Scientist: The target is bacterial holo-[acyl-carrier-protein] synthase, and the binder is a nanobody, with each chain numbered sequentially.

Target sequence: MILGIGSDIVHVPRIARAMEKPRFLARVYTPGERAYAQGRRAGAAASFAARFAGKEAVLKAFGTGLRDGTLRDIEILPDALGAPQVTLAGRFAERAAKLGVAKIWMTLSHEREYATAYCVLEGQR

Starting nanobody: QVQLQESGGGLVQAGGSLRLSCAVSGILVSLAAMYWYRQAPGKQRELVAIIYSSGRINYADSAKGRFTISRDNTKNTVYLQMDNLKPEDTAVYYCNAIKNNTFYWGQGTQVTVSS

This is the structural model for those sequences.
Amino acid sequence: MILGIGSDIVHVPRIARAMEKPRFLARVYTPGERAYAQGRRAGAAASFAARFAGKEAVLKAFGTGLRDGTLRDIEILPDALGAPQVTLAGRFAERAAKLGVAKIWMTLSHEREYATAYCVLEGQR
Amino acid sequence: QVQLQESGGGLVQAGGSLRLSCAVSGILVSLAAMYWYRQAPGKQRELVAIIYSSGRINYADSAKGRFTISRDNTKNTVYLQMDNLKPEDTAVYYCNAIKNNTFYWGQGTQVTVSS
């Protein structure tokens, strides 16, 4: 059963400008996400933008906004095949358990100045 | 097939300690996010602790300072050490894993803390 769907599109230069502020990266991204994206060197802004779009897509899929959670409670890192793996913490982990989320579908894409993400929350029957 | 099996629950007096274990097969605990949740009668399931695949750890406020999550990658097992237990810690404790965006749950183990 589909419990929710969300998508987002992010202008990569906006993220590149925001990255100039150290507090932005620490406020939005987990240590793991920062280490991964900064390791992309010239591709760092696109990597951060894609993850920003992914976090927004998750919020929209839940439909509850941040409330008392933070964007760092939604971690998006690649698996061994490069596919986005979503790990939830804090209030988002509790929301997922309450809703009976069985699987989180996530895809990220990037073309020139835009990054996009789609998220589907799938529950048990 | 992925299986999670909790053990180590039981009856303990307030102020006591218990160590819960979650034996995992079908996935490597080193490559998954591993969770402990608990559910008291008539209440919603609440998060207790997370250990990420990286080894990074996060605790719910109710667990900070009293509970410790850990893992043994060679035994493919996750632990929850619970110290200074209180009657309000009485609940069924569940192990949970997220791997490849899929959630896997154990059957739970009962922890009962008497005053």

Where does it sit?

Colleague: Against the target strands bearing Glu75, Thr87 and Ile104, and the helix around Glu94 and Ala97. The structures and outcomes are all computational predictions, not lab measurements. Each variant carries substitutions in the nanobody and is compared with the parent, the best design so far.

Scientist: In CDR2, Tyr52 rests against target Glu75 and Thr87. What does tyrosine 52 to glutamate do?

Colleague: That variant ranks far lower, and the model cannot place it reliably. Probably it suffers both from losing the ring and from bringing a negative charge near target Glu75.

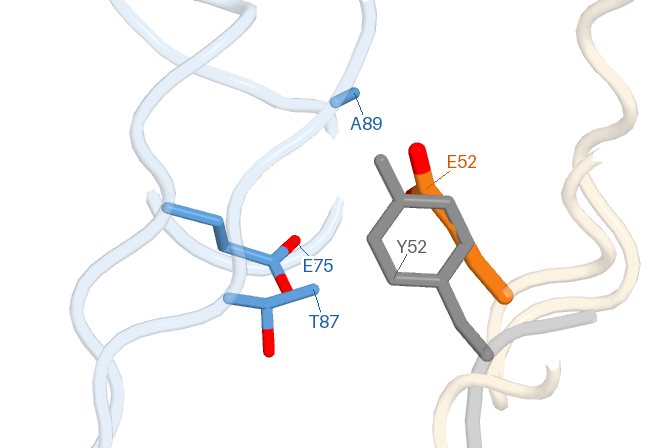
Tyrosine 52 to glutamate, with the old side chain gray, the new one orange, and target Glu75, Thr87 and Ala89 blue. Throughout, dashed lines are the polar contacts of just the one model drawn; only those that persist from model to model count as bonds in the text.

Scientist: And isoleucine 98 to leucine, in CDR3? The isoleucine only grazes target Gln85 and Val86.

Colleague: Predicted affinity is far higher, and this becomes the parent. Leucine packs against target Thr87, although CDR3 gives up hydrogen bonds to target Lys103 and contact with Ala96. Isoleucine branches right beside the backbone, at its beta carbon, and that shape may fit poorly here.

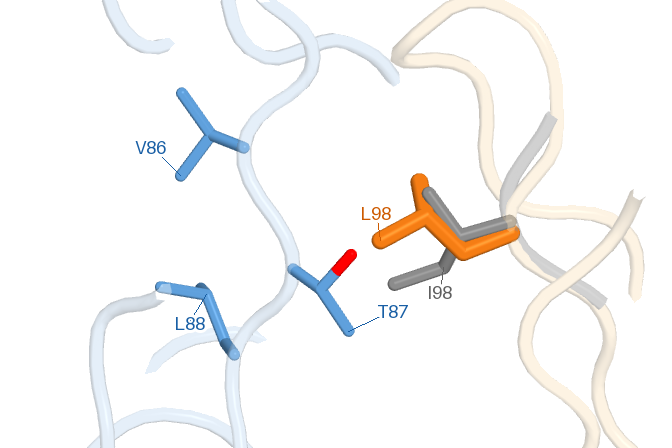
Isoleucine 98 to leucine, beside target Val86, Thr87 and Leu88.

Scientist: Further along CDR3, Thr102 leans on target Lys103. What about threonine 102 to isoleucine?

Colleague: It ranks about the same, so threonine stays. Isoleucine meets the same lysine, suggesting that the hydroxyl adds little in this parent.

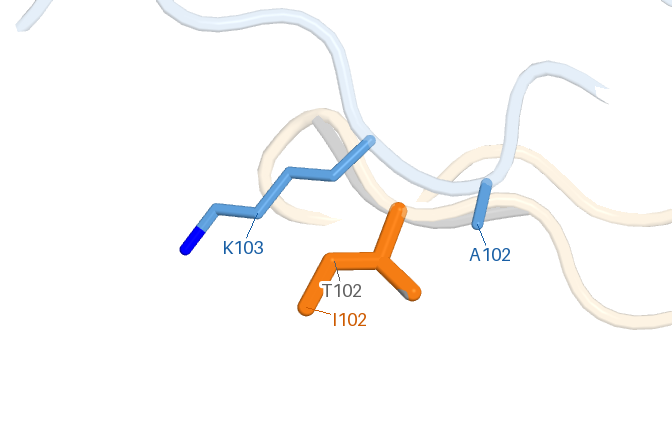
Threonine 102 to isoleucine, with target Ala102 and Lys103.

Scientist: Consider tyrosine 52 to threonine, asparagine 101 to methionine, threonine 102 to tryptophan and phenylalanine 103 to valine together. Besides the contacts at 52 and 102, Asn101 hydrogen-bonds to target Pro84, Gln85, Val86 and Ile104, while Phe103 covers target Val101, Ala102 and Ile104.

Colleague: By the model, this variant is much less likely to bind, and it has no dependable pose. Removing aromatic rings and a polar side chain could each hurt, but their effects cannot be separated.

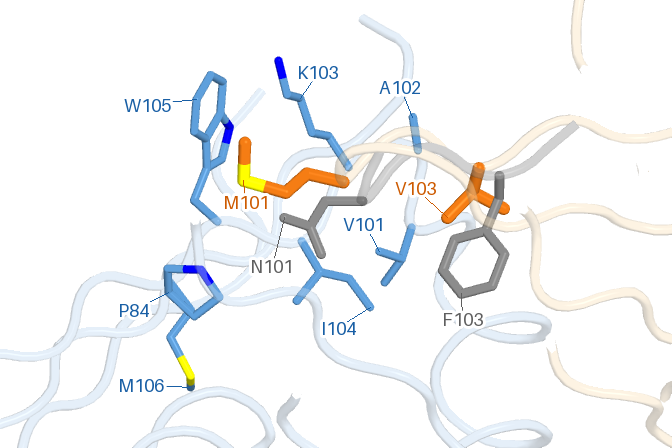
Asparagine 101 to methionine and phenylalanine 103 to valine, near target Pro84 and Val101 through Met106.

Scientist: Ile50 in CDR2 touches target Ala89. How does isoleucine 50 to tyrosine fare?

Colleague: It is a poorer predicted binder. Tyrosine keeps that contact and adds a hydrogen bond to the backbone of target Gly90, but packing on target Ala93 passes from binder Tyr37 to Tyr35. The larger ring may disturb its neighbours more than the new bond repays.

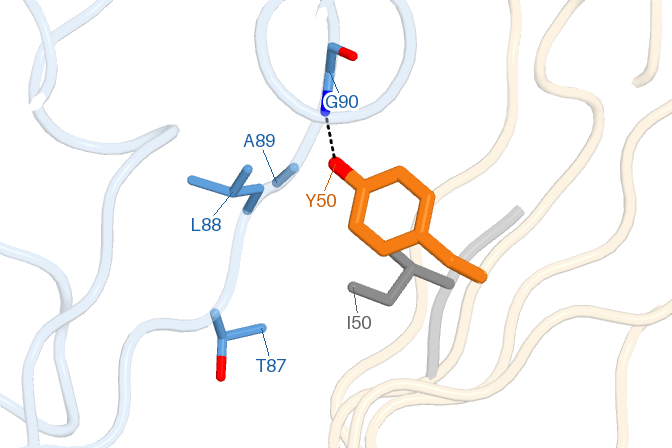
Isoleucine 50 to tyrosine, alongside target Thr87 through Gly90.

Scientist: What if the ring over target Glu75 and Thr87 becomes aliphatic, with tyrosine 52 to isoleucine?

Colleague: The substitution is predicted to impair binding. Isoleucine scarcely reaches either residue, and binder Arg56 loses its salt bridge to target Glu75. Being hydrophobic is apparently not enough.

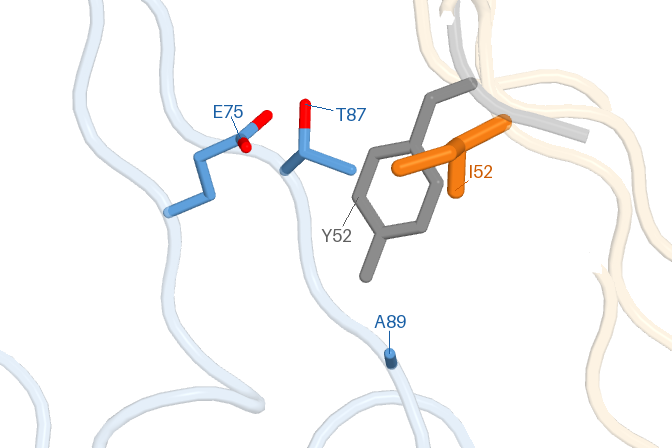
Tyrosine 52 to isoleucine, facing target Glu75, Thr87 and Ala89.

Scientist: And tyrosine 52 to alanine, at that same patch?

Colleague: Predicted affinity is lower. Alanine makes no lasting target contact, and binder Asn101 loses its bond to target Pro84 and its packing on Gln85. A methyl group seems too small to replace the ring.

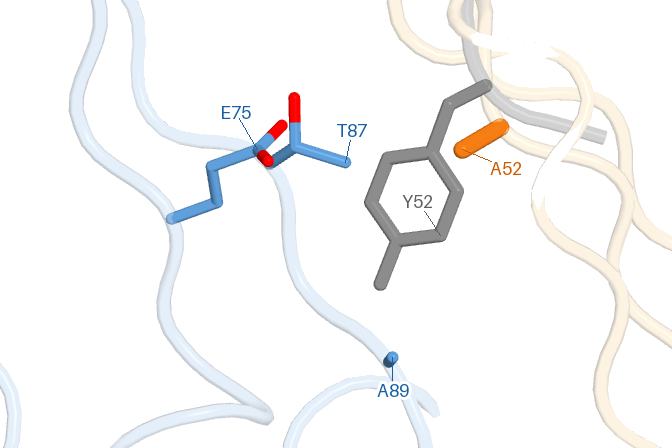
Tyrosine 52 to alanine, with target Glu75, Thr87 and Ala89.

Scientist: How about tyrosine 52 to phenylalanine, again over target Glu75 and Thr87?

Colleague: The ranking hardly moves, and the parent keeps tyrosine. Phenylalanine preserves the packing on both residues, which points to the broad, flat ring as the useful part and the hydroxyl as dispensable.

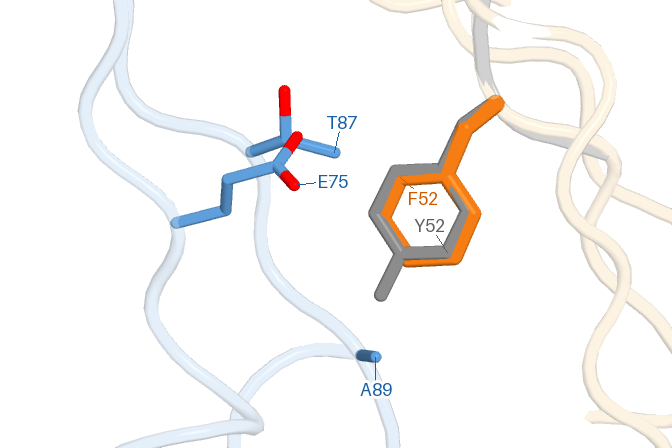
Tyrosine 52 to phenylalanine, beside target Glu75, Thr87 and Ala89.

Scientist: Binder Phe103 lies on target Val101, Ala102 and Ile104, and pairs its backbone with that alanine. What follows from phenylalanine 103 to tyrosine?

Colleague: This is a better predicted binder and becomes the parent, carrying Leu98 along. Tyrosine keeps the same contacts, while framework Leu47 gains one with target Ala89. The added hydroxyl has no evident partner, so the contacts do not clearly explain the gain.

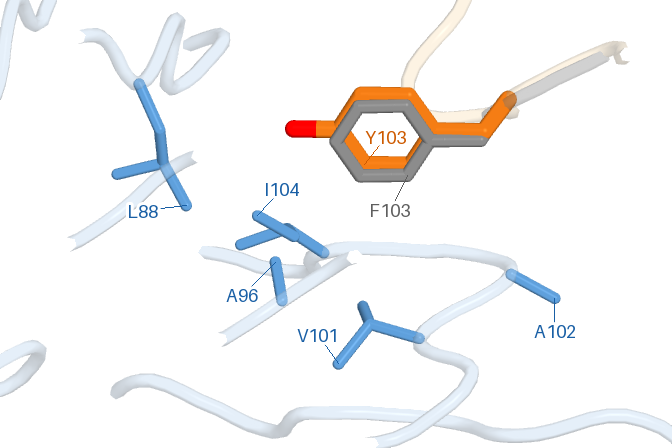
Phenylalanine 103 to tyrosine, among target Leu88, Ala96, Val101, Ala102 and Ile104.

Scientist: Take tyrosine 35 to tryptophan, arginine 56 to leucine, threonine 102 to isoleucine and tyrosine 103 to aspartate. In CDR1, Tyr35 hydrogen-bonds to the backbone of target Leu88. Arg56 touches target Pro31 and pairs with Glu75, and the CDR3 residues line target Val101 through Ile104.

Colleague: The combination ranks far lower, with no convincing placement. It removes a salt-bridging arginine and puts a charge where a ring meets nonpolar surface, both plausible costs. Only the substitution at 102 has appeared alone, with little effect on an earlier parent.

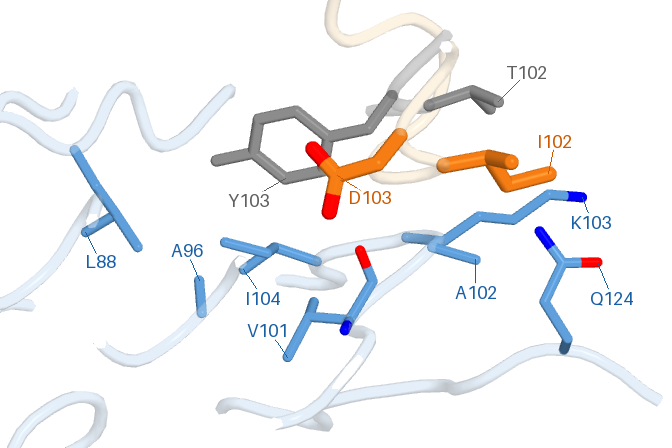
Tyrosine 103 to aspartate and threonine 102 to isoleucine, laid onto the earlier design's pose near target Leu88, Ala96 and Val101 through Ile104.

Scientist: What does tyrosine 35 to methionine do by itself, given that hydrogen bond to target Leu88?

Colleague: Predicted affinity is much lower, and the pose becomes uncertain. Methionine cannot donate a hydrogen bond through its side chain and is more flexible than a ring; either difference may matter.

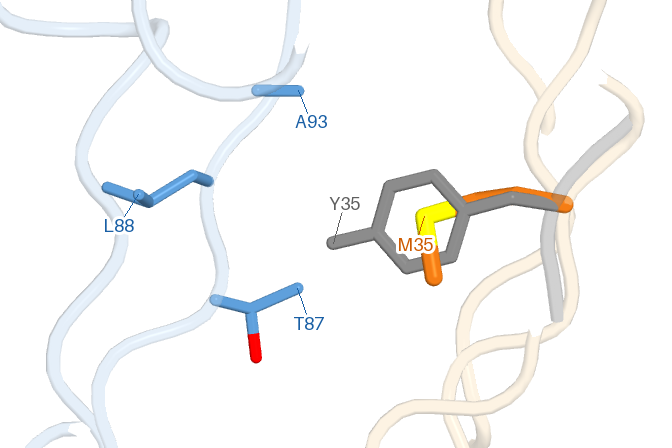
Tyrosine 35 to methionine, laid onto the earlier design's pose beside target Thr87, Leu88 and Ala93.

Scientist: Asn100 in CDR3 bonds through its backbone to target Gln85. What about asparagine 100 to arginine?

Colleague: Predicted binding is essentially unchanged, so the parent stands. Arginine retains the backbone bond and forms a salt bridge with target Asp79, while binder Asn101 shifts its packing from target Ile104 to Trp105. The charge pair may barely repay the cost of shedding water.

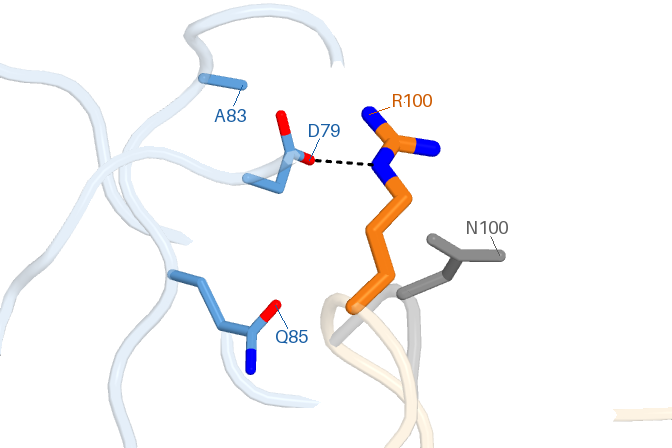
Asparagine 100 to arginine, near target Asp79, Ala83 and Gln85.

Scientist: Binder Leu98 sits against target Thr87. How does leucine 98 to threonine compare?

Colleague: It is a far poorer predicted binder, without a trustworthy pose. Threonine is beta-branched like the original isoleucine, which strengthens the suspicion that this shape is unwelcome.

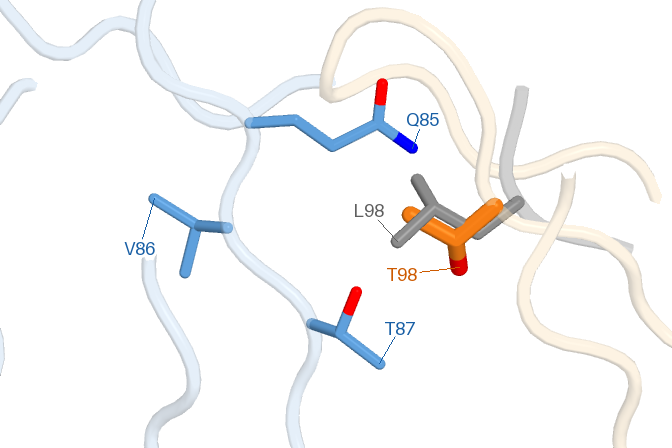
Leucine 98 to threonine, with target Gln85, Val86 and Thr87.

Scientist: What does tyrosine 52 to isoleucine do now that the parent carries Tyr103? The ring at 52 still covers target Glu75 and Thr87.

Colleague: Here it ranks far lower, and the model settles on no reliable arrangement. The direction again suggests a need for the ring, though the contacts do not explain the larger penalty.

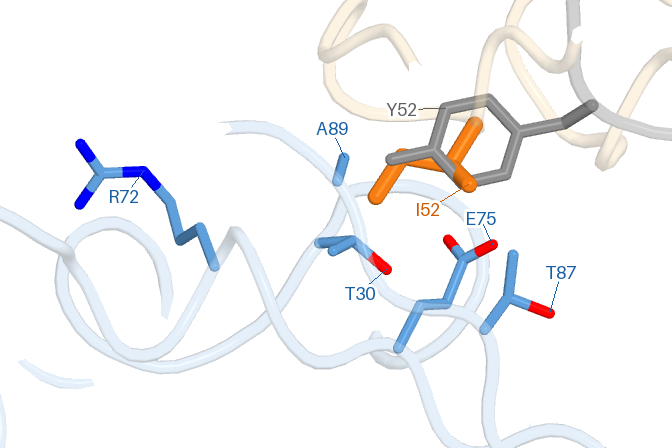
Tyrosine 52 to isoleucine, amid target Thr30, Arg72, Glu75, Thr87 and Ala89.

Scientist: Another variant combines tyrosine 35 to phenylalanine, tyrosine 52 to phenylalanine, asparagine 101 to isoleucine and threonine 102 to tyrosine. On the target, the tyrosines meet Leu88, Glu75 and Thr87, the asparagine Gln85 and Ile104, and the threonine Lys103.

Colleague: Together they are predicted to impair binding severely, leaving no credible pose. Losing the hydroxyl of binder Tyr35 is one suspect, since phenylalanine cannot make its hydrogen bond, but the CDR3 substitutions could also be responsible.

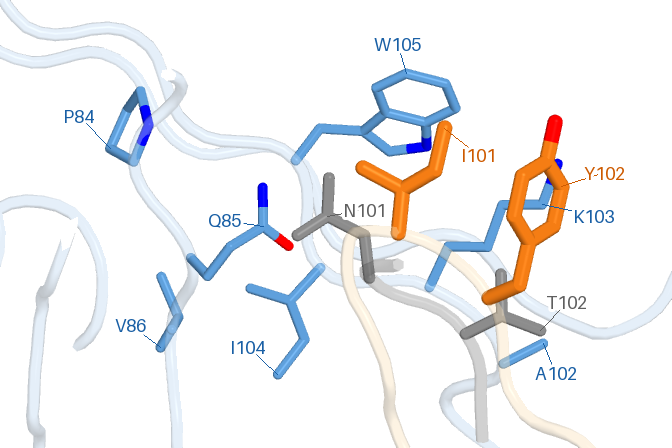
Asparagine 101 to isoleucine and threonine 102 to tyrosine, near target Pro84 through Val86 and Ala102 through Trp105.

Scientist: Now take serine 53 to arginine, asparagine 58 to lysine, lysine 99 to histidine and asparagine 100 to arginine. In CDR2, Ser53 and Asn58 have no persistent target contact. Lys99 brushes target Gln85, and Asn100 bonds to it through the backbone.

Colleague: This variant ranks higher and becomes the parent. Arg53 hydrogen-bonds to the backbone of target Pro78 and rests on Asp79, while Lys58 forms a salt bridge with target Asp73. His99 still only brushes target Gln85, which binder Leu98 now packs against. Arg100 keeps its backbone bond and reaches target Leu81.

Long, positive side chains plausibly suit this acidic edge of the site, but no single substitution can take the credit.

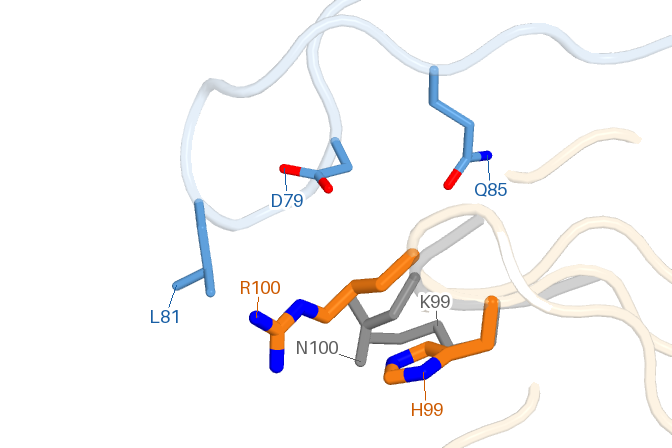
Asparagine 100 to arginine and lysine 99 to histidine, beside target Asp79, Leu81 and Gln85.

Scientist: Binder Asn101 now pairs backbones with target Ile104 and touches target Trp105. What happens with asparagine 101 to threonine?

Colleague: It is about as likely to bind, by the model, and asparagine stays. Threonine keeps both interactions, although some contacts with target Asp79 and Gln85 disappear elsewhere. Backbone pairing may matter more than the side-chain amide in this parent.

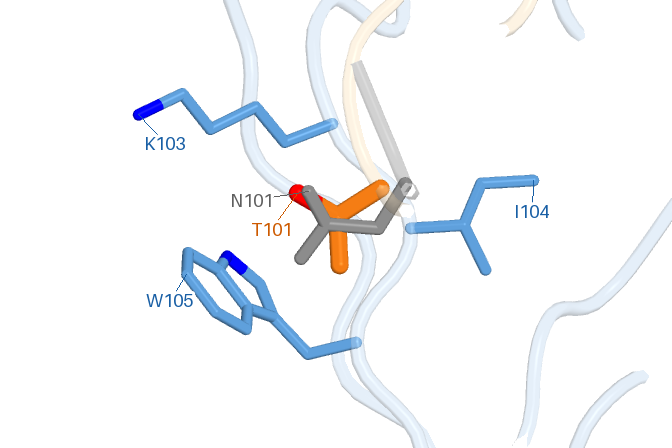
Asparagine 101 to threonine, with target Lys103, Ile104 and Trp105.

Scientist: Ala33 in CDR1 just skims target Thr87. And alanine 33 to histidine?

Colleague: Predicted affinity falls sharply. Histidine hydrogen-bonds to and packs against target Glu20, outside the usual site, while framework Tyr37 and Gln44 lose their packing on target Glu94, Ala97 and Lys98. The ring probably lacks room and displaces the nanobody.

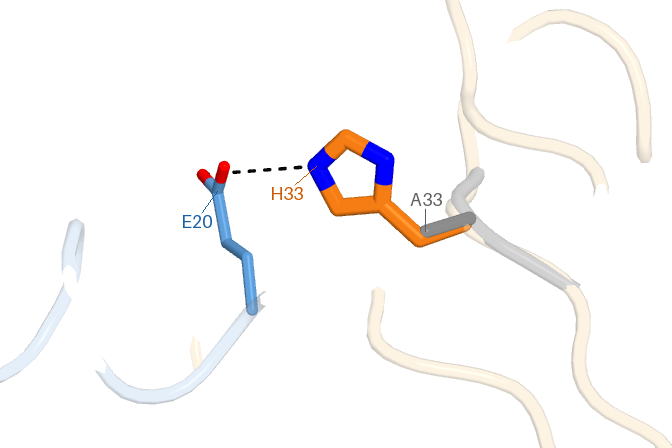
Alanine 33 to histidine near target Glu20, with the old binder laid onto the new pose.

Scientist: In this parent, Leu98 contacts target Gln85 and Thr87. What about leucine 98 to serine?

Colleague: The two rank about level, and leucine is retained. Serine only grazes target Gln85 and Val86. Other contacts rearrange: binder Tyr35 gains packing on target Leu88, for instance, and binder Thr102 leaves target Lys103. Avoiding a beta branch may therefore matter more than leucine's packing, though these comparisons involve different parents.

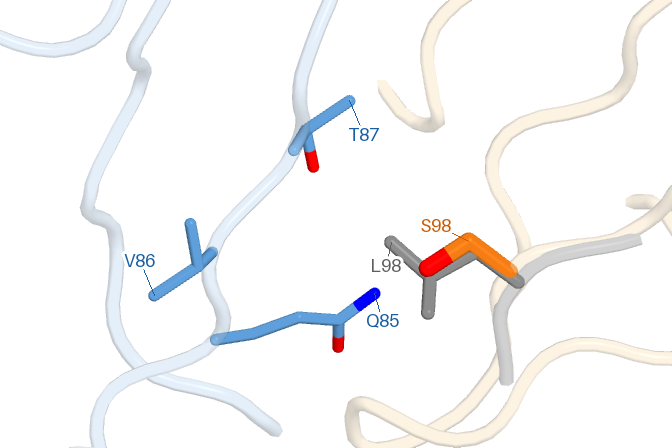
Leucine 98 to serine, beside target Gln85, Val86 and Thr87.

Scientist: Which design is best overall?

Colleague: The one carrying Arg53, Lys58, Leu98, His99, Arg100 and Tyr103. It ranks far above the start, with a confidently predicted interface.

Its sequence: QVQLQESGGGLVQAGGSLRLSCAVSGILVSLAAMYWYRQAPGKQRELVAIIYRSGRIKYADSAKGRFTISRDNTKNTVYLQMDNLKPEDTAVYYCNALHRNTYYWGQGTQVTVSS

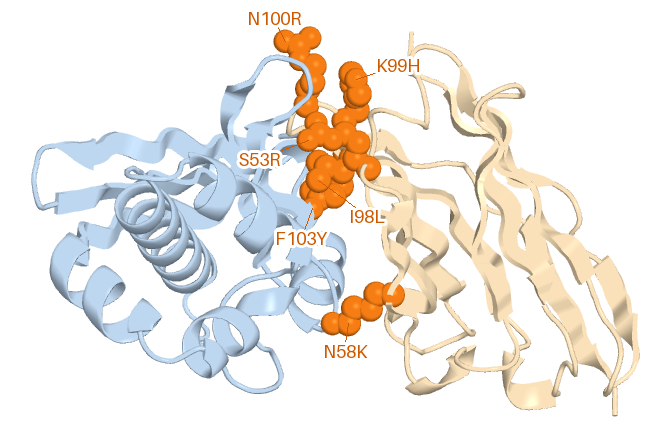
The whole final complex, with the target pale blue, the binder pale orange and side chains that differ from the start as orange spheres.

Scientist: So what does this target want from a binder?

Colleague: The predictions favor tyrosine at binder position 35, bonding to the backbone of target Leu88, and an aromatic ring at 52 over target Glu75 and Thr87. In CDR3, they favor leucine at 98, with serine tolerated in the best design, and tyrosine at 103. Binder positions 101 and 103 pair backbones with the target strand, while framework Tyr37, Gln44, Leu47 and Trp105 rest on the target helix. As a group, Arg53, Lys58, His99 and Arg100 are predicted to help, extending the interface toward target Asp73, Asp79 and Leu81.

The predictions disfavor small, aliphatic or acidic replacements at binder position 52, methionine at 35, beta-branched residues at 98, and added bulk such as histidine at 33 or tyrosine at 50, even when it brings a new hydrogen bond.